Designing a nanobody against a bacterial anti-sigma factor antagonist

The starting design is a 126-residue nanobody that sits on a largely helical patch of its target, a bacterial anti-sigma factor antagonist, using all three CDR loops and part of its framework.

Target: MAELNIKERQAGDVVILDMGGRITIGEGSVTLRTAIRRLLEEGKKRILLNLAGVGYIDSSGIGELVSSYTAIGKEGGQLKLLNLTQKLQDLLAITKLLTVFDVYESETEALNSYK

Starting design: EVQLVESGGGVVQPGGSLRLSCAASGFTFGDPIDYWYRQAAGIERELIASIFNTGSADYVDSVKGRFTISRDNSENTMYLQMNSLRAEDTGLYYCAKLYLVRNPVNPDKDDVIDVWGQGTLVTVSS

Here is the predicted structure of the unmutated complex.
Amino acid sequence: MAELNIKERQAGDVVILDMGGRITIGEGSVTLRTAIRRLLEEGKKRILLNLAGVGYIDSSGIGELVSSYTAIGKEGGQLKLLNLTQKLQDLLAITKLLTVFDVYESETEALNSYK
Amino acid sequence: EVQLVESGGGVVQPGGSLRLSCAASGFTFGDPIDYWYRQAAGIERELIASIFNTGSADYVDSVKGRFTISRDNSENTMYLQMNSLRAEDTGLYYCAKLYLVRNPVNPDKDDVIDVWGQGTLVTVSS
């Protein structure tokens, strides 16, 4: 199975994480956790997750998204989501987590929301 | 007050079985996700099993096929059935739950709170 890979971009003061693969129990969830911890240690507080390339997420991956969201929020930052696949959107809806996240389908709109 | 209390830990021989229980008070299991973690000495806490409100469960590879997470909503209790135990399964086992509360500032949003138990010790000794 493909593991999670993350490529980092910067747009103004927003860090964009372009994610591909799977956010699953074990290595995928650890990869996401590690990236978020590093960004917070660097003082980066506005983080946008581009999920277009994420083909699968399990309950561990959902928990890691939530944990990242709360960790960033405690530092006064904002975590937002971009380009949910239909499957991920349906999963967040059935788990009642859509009301937790700010979700966008346009990178331009997402970047403007930090202002 | 919301609480999670684990029980069922103990000493077991390799190849043996244990069933851990996690009793909840102040909230119910199921929405949105419930977890089991473990922590061996000197190691960061590891998520090993999780279950959605839908009943769909996920396991880390090292326990897949040996451990089963389940929920009994009528008893407000979550379980971890552990079979074919190995020495490397030794550690402190925690249950955890995420639950949602309405954001007090923005009523269209929910906040997430996580709750942890104190842990129950499992020792697999030869």

Numbering is sequential along each chain, with no antibody scheme. In the binder's CDR2, F52 rests against target D58, S59, I62, L91 and T95, while binder S50 and D58 hydrogen bond to target S59. CDR1 meets target I62, G63 and T95 to L97, and CDR3 reaches target V66, K96 and T99 to D102. Every structure here is computed, and every verdict on binding is a prediction rather than a measurement.

Round 1. Q: What does I33V do in CDR1? A: It is predicted to be tolerated. Binder I33 packs against target I62, whereas the shorter valine only grazes target S59. Binder Y35 gains a hydrogen bond to the backbone of target G63, which may offset the loss. The starting design remains the current lead.

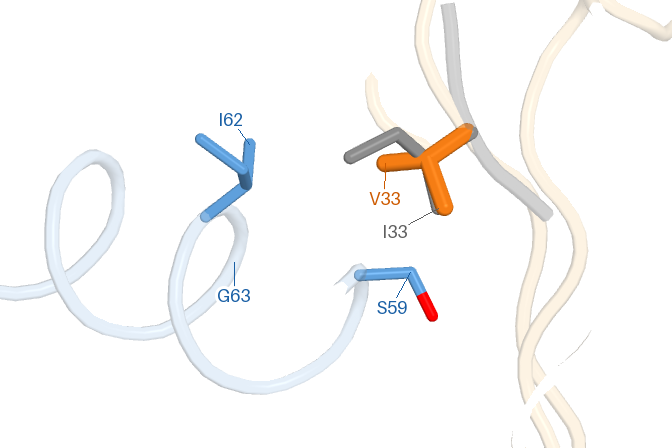
I33V beside target S59, I62 and G63, with the old side chain gray, the new one orange and target residues blue. In every panel, a dashed line is a polar contact in that particular model; some don't hold up in repeat predictions, and the text doesn't count them.

Round 2. Q: How does F52S fare in CDR2? A: The variant is predicted to bind worse. The binder's phenyl ring lies against target D58, S59, I62, L91 and T95, and with serine the nanobody cannot be placed reliably. A small polar side chain probably cannot cover this partly hydrophobic surface. F52 stays.

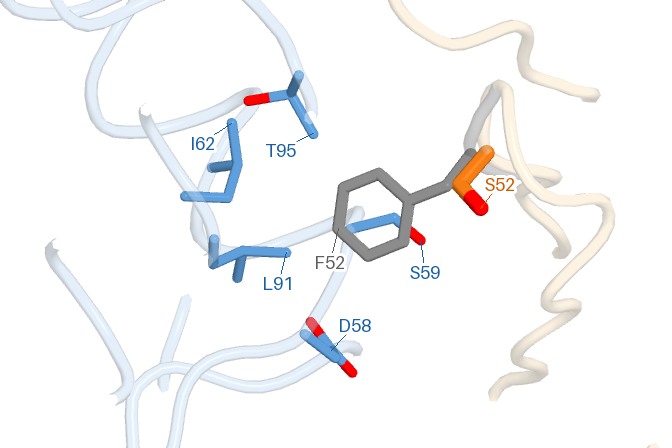
F52S laid onto the earlier design's pose, with target D58, S59, I62, L91 and T95.

Round 3. Q: What comes of F52N+K109G+D110Y? A: The combination is predicted to be damaging. Besides the ring at 52, it replaces two CDR3 residues: K109, which bonds to the backbone of target F101 and pairs with target D102, and D110, which hydrogen bonds to target T99. No dependable pose emerges, and the blame cannot be divided among the changes. None is kept.

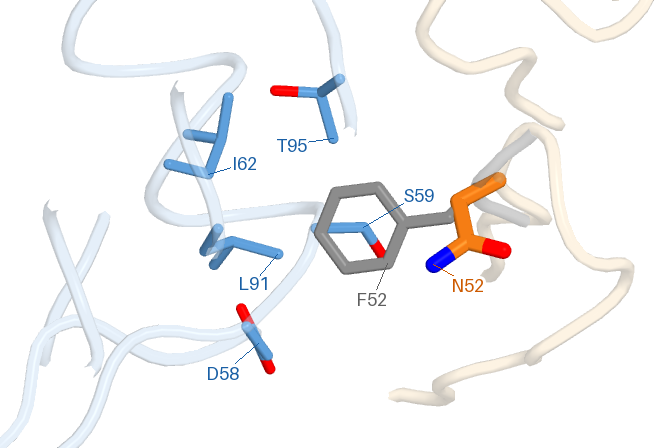
F52N laid onto the earlier design's pose, with target D58, S59, I62, L91 and T95.

Round 4. Q: What is the effect of P32I+I51H+D111N? A: This design is predicted to bind far better and becomes the current lead. In CDR1, I32 contacts target T95 and L97, as proline did. CDR2 position 51 still only brushes target S59, and CDR3 position 111 has no lasting contact before or after. Binder D58 gains packing against target I25. Isoleucine may fit its nonpolar surroundings better, but the contacts hardly explain so large a gain, and no single change can be credited.

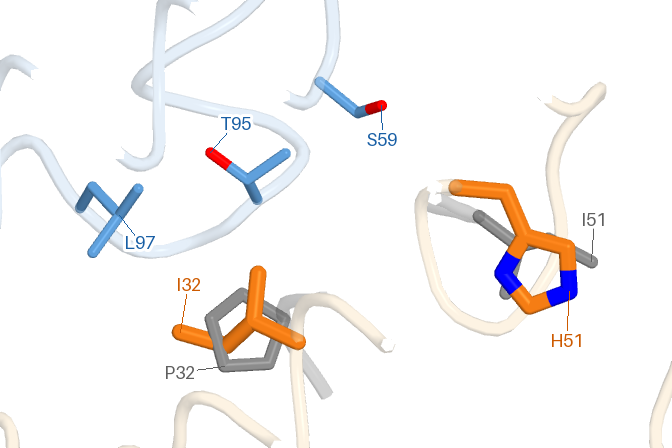
P32I and I51H with target S59, T95 and L97.

Round 5. Q: What happens with I32E? A: It is predicted to be highly damaging. Glutamate gives up the packing against target T95 and L97, probably because a charged group suits this patch poorly. New contacts from binder D31, Y35 and S50 do not make up for it, and I32 stays.

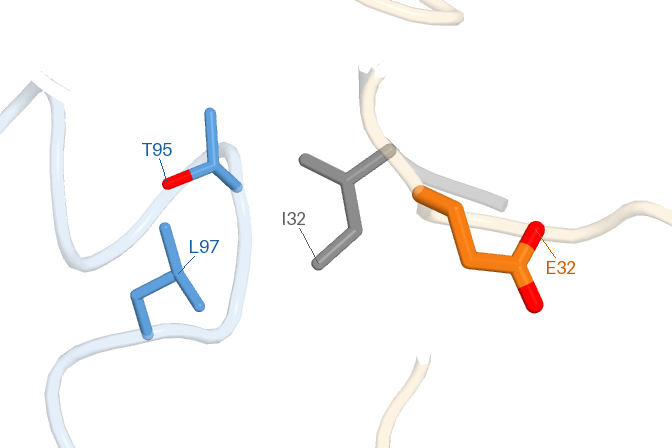
I32E with target T95 and L97.

Round 6. Q: What does S50L do in CDR2? A: Predicted binding is far worse. Binder S50 hydrogen bonds to target S59, and the leucine variant has no reliable placement. Leucine lacks the hydroxyl and may also be too bulky here. The change is dropped.

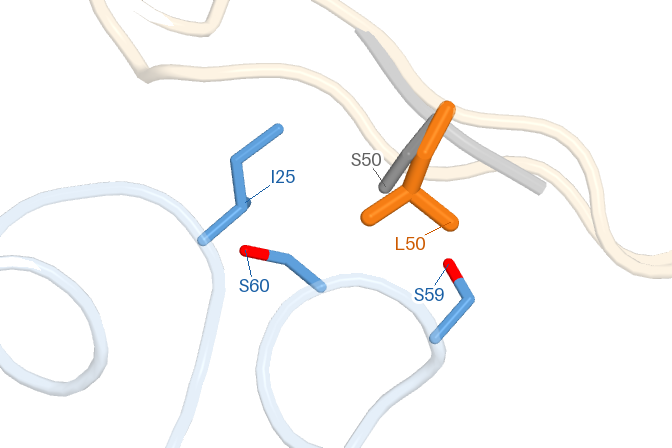
S50L laid onto the earlier design's pose, with target I25, S59 and S60.

Round 7. Q: How does D58Y fare in the binder's CDR2? A: It is predicted to bind far worse. Binder D58 lies against target I25 and the target's own D58, and despite that like charge it hydrogen bonds to both backbone and side chain of target S59. With tyrosine the pose is uncertain, but a large ring plausibly cannot reproduce those bonds. Aspartate stays.

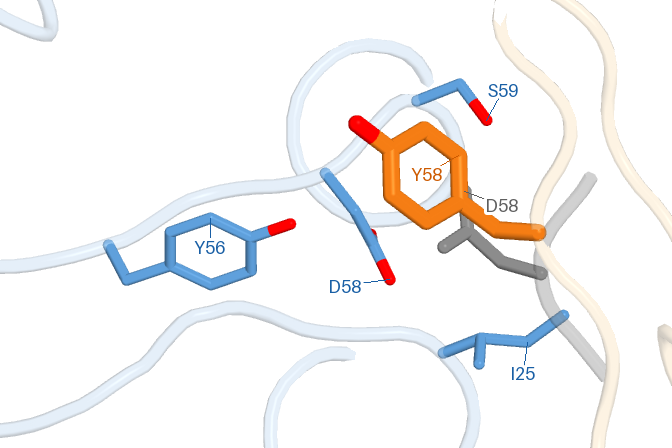
Binder D58Y with target I25, Y56, D58 and S59.

Round 8. Q: What follows from D110L in CDR3? A: The change is predicted to be tolerated. In the current lead, D110 only skims target T99 and V100. Leucine packs against T99, but the salt bridge from binder K109 to target D102 disappears. The two effects may cancel, and the change is not carried forward.

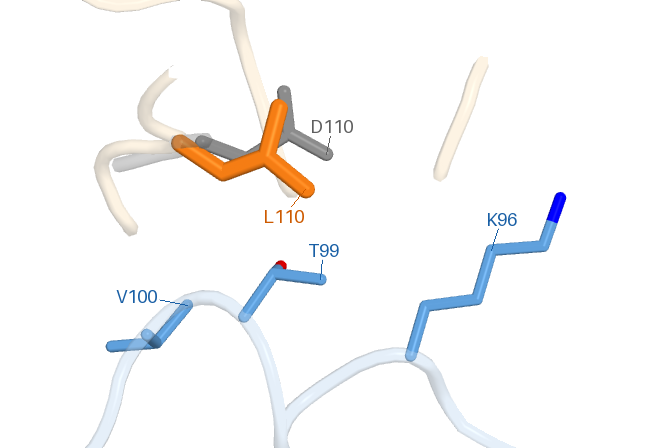
D110L with target K96, T99 and V100.

Round 9. Q: What does F52H do? A: It is predicted to be severely damaging. Histidine keeps contact with target S59 but loses D58, I62, L91 and T95, while binder T54 gains packing against target I94. A ring alone seems insufficient, and the size and hydrophobicity of phenylalanine probably matter. F52 is retained.

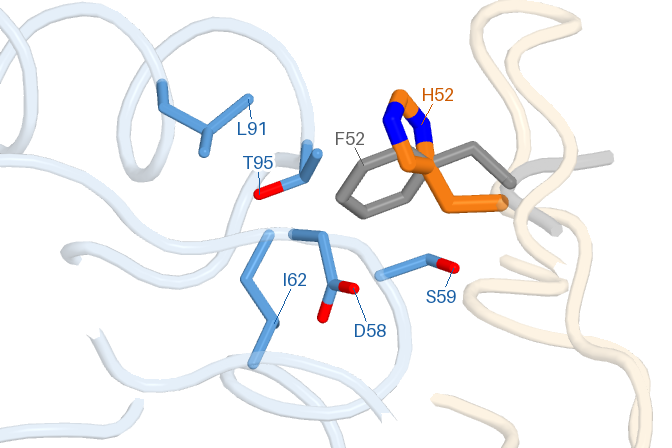
F52H with target D58, S59, I62, L91 and T95.

Round 10. Q: What is the effect of N103D in CDR3? A: Predicted binding is about the same. Neither residue makes a lasting contact with the target, so the added charge presumably has little to act on. The current lead stands.

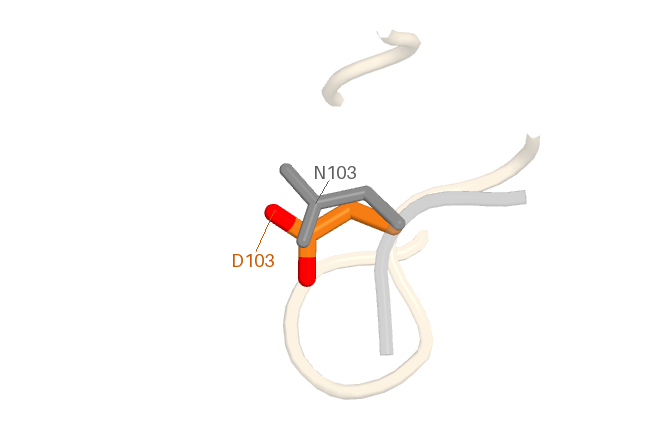
N103D, with no target residue close enough to be drawn.

Round 11. Q: How does D110S fare? A: It is predicted to be advantageous and joins the current lead. Where aspartate only skimmed target T99 and V100, serine hydrogen bonds to T99, and their backbones bond as well. A small, neutral hydroxyl side chain may let the loop settle into bonds that leucine's packing did not supply.

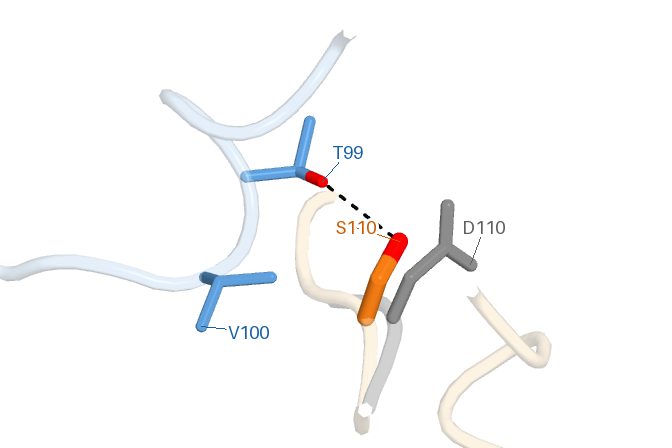
D110S with target T99 and V100.

Round 12. Q: What does S50L do in this new background? A: Again it is predicted to bind far worse. Binder S50 now bonds to target S59 through both backbone and side chain, and also to the backbone of target S60. Leucine once more leaves no trustworthy pose, supporting the idea of a tight polar site. S50 stays.

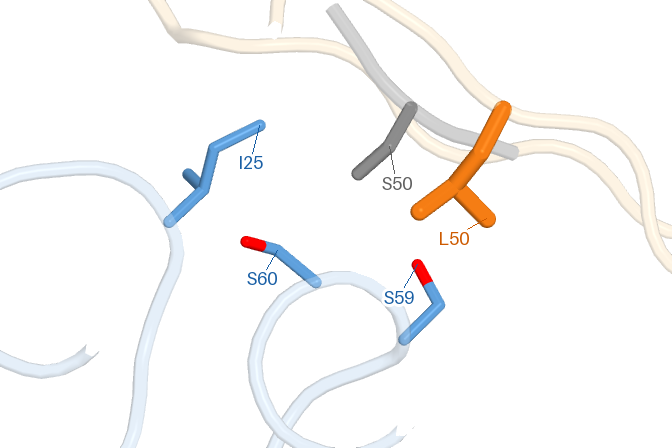
S50L with target I25, S59 and S60.

Round 13. Q: What comes of G30R in CDR1? A: The variant is predicted to bind better and becomes the current lead. Glycine has no stable contact, whereas arginine lies against target K96. Both are positive, so any direct benefit probably comes from packing of their long side chains. Binder K109 also gains a hydrogen bond to the backbone of target F101.

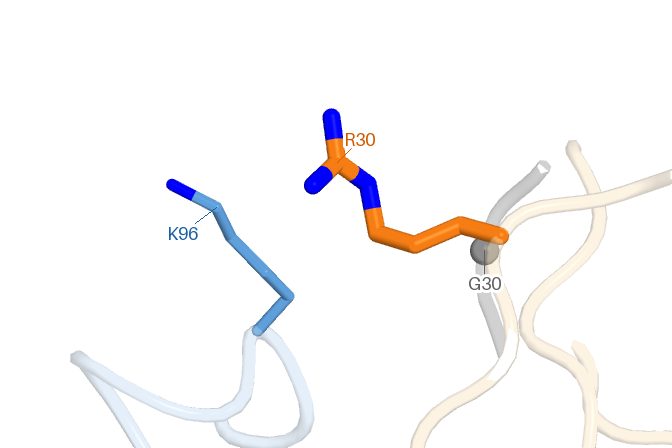
G30R with target K96.

Round 14. Q: What happens with D58R in the binder? A: It is predicted to be strongly damaging. Arginine keeps the packing against target I25 and D58, forms a salt bridge with the latter and hydrogen bonds to target Y56. However, aspartate's bonds to target S59 vanish, as do the backbone bond from binder S50 to S59 and the bond from binder K109 to target F101. As with tyrosine, losing the network around S59 is the likely cost, even with the charges now matched. Aspartate is kept.

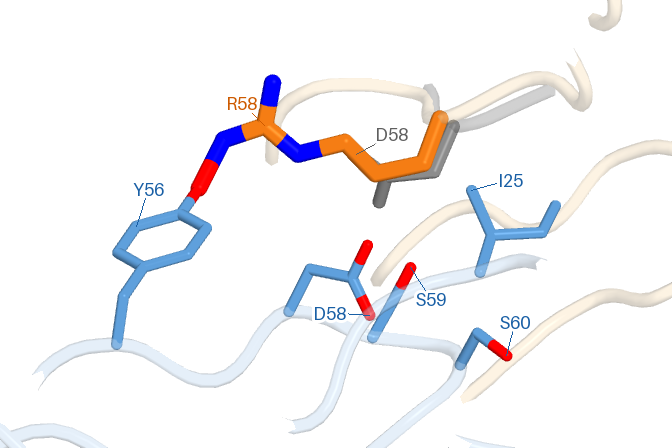
Binder D58R with target I25, Y56, D58, S59 and S60.

Round 15. Q: What is the effect of R30E+F52L+S110Y? A: Together they are predicted to bind worse. Binder E30 adds a salt bridge to its packing against target K96. Binder L52 holds target S59, I62 and T95 but loses D58 and L91. Binder Y110 touches target T99 without serine's hydrogen bonds, and binder K109 loses its bond to target F101. The losses seem to outweigh the new charge pair, though no change is tested alone. None is kept.

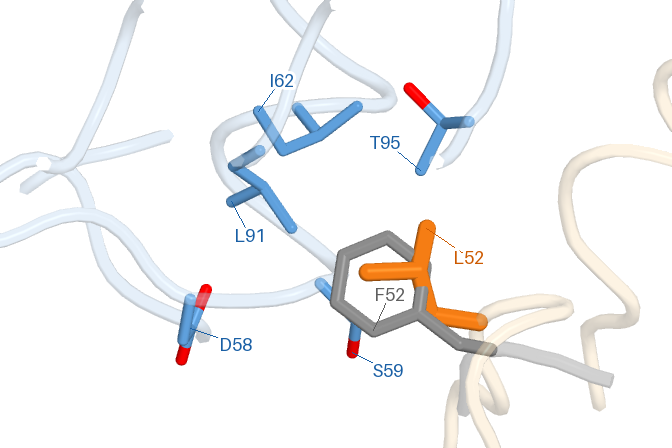
F52L with target D58, S59, I62, L91 and T95.

The best design is the one from round 13. It carries G30R+P32I+I51H+D110S+D111N, has a confidently modelled interface and is predicted to bind far better than the start.

Final design: EVQLVESGGGVVQPGGSLRLSCAASGFTFRDIIDYWYRQAAGIERELIASHFNTGSADYVDSVKGRFTISRDNSENTMYLQMNSLRAEDTGLYYCAKLYLVRNPVNPDKSNVIDVWGQGTLVTVSS

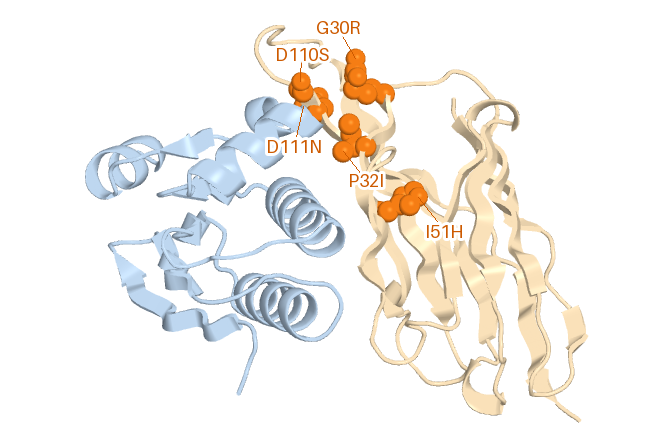
The whole final complex, with the target pale blue, the binder pale orange and side chains that differ from the start as orange spheres.

The predictions favor a binder anchored by CDR2: a large hydrophobic ring at 52 against target I62, L91 and T95, and short polar side chains, S50 and D58, bonded to target S59. Around this core they favor a nonpolar residue at binder 32 for target T95 and L97 (isoleucine, which arrived with H51 and N111), arginine at 30 against target K96, and serine at 110 bonded to target T99. Binder K109 pairs with target D102 and framework E44 with target R37, though neither is tested alone. Binder positions 33 and 103 tolerate the conservative changes tried. The predictions argue against bulk at binder 50 or 58, smaller or more polar residues at 52, a negative charge at 32, and trading the hydrogen bonds to target S59 for a salt bridge.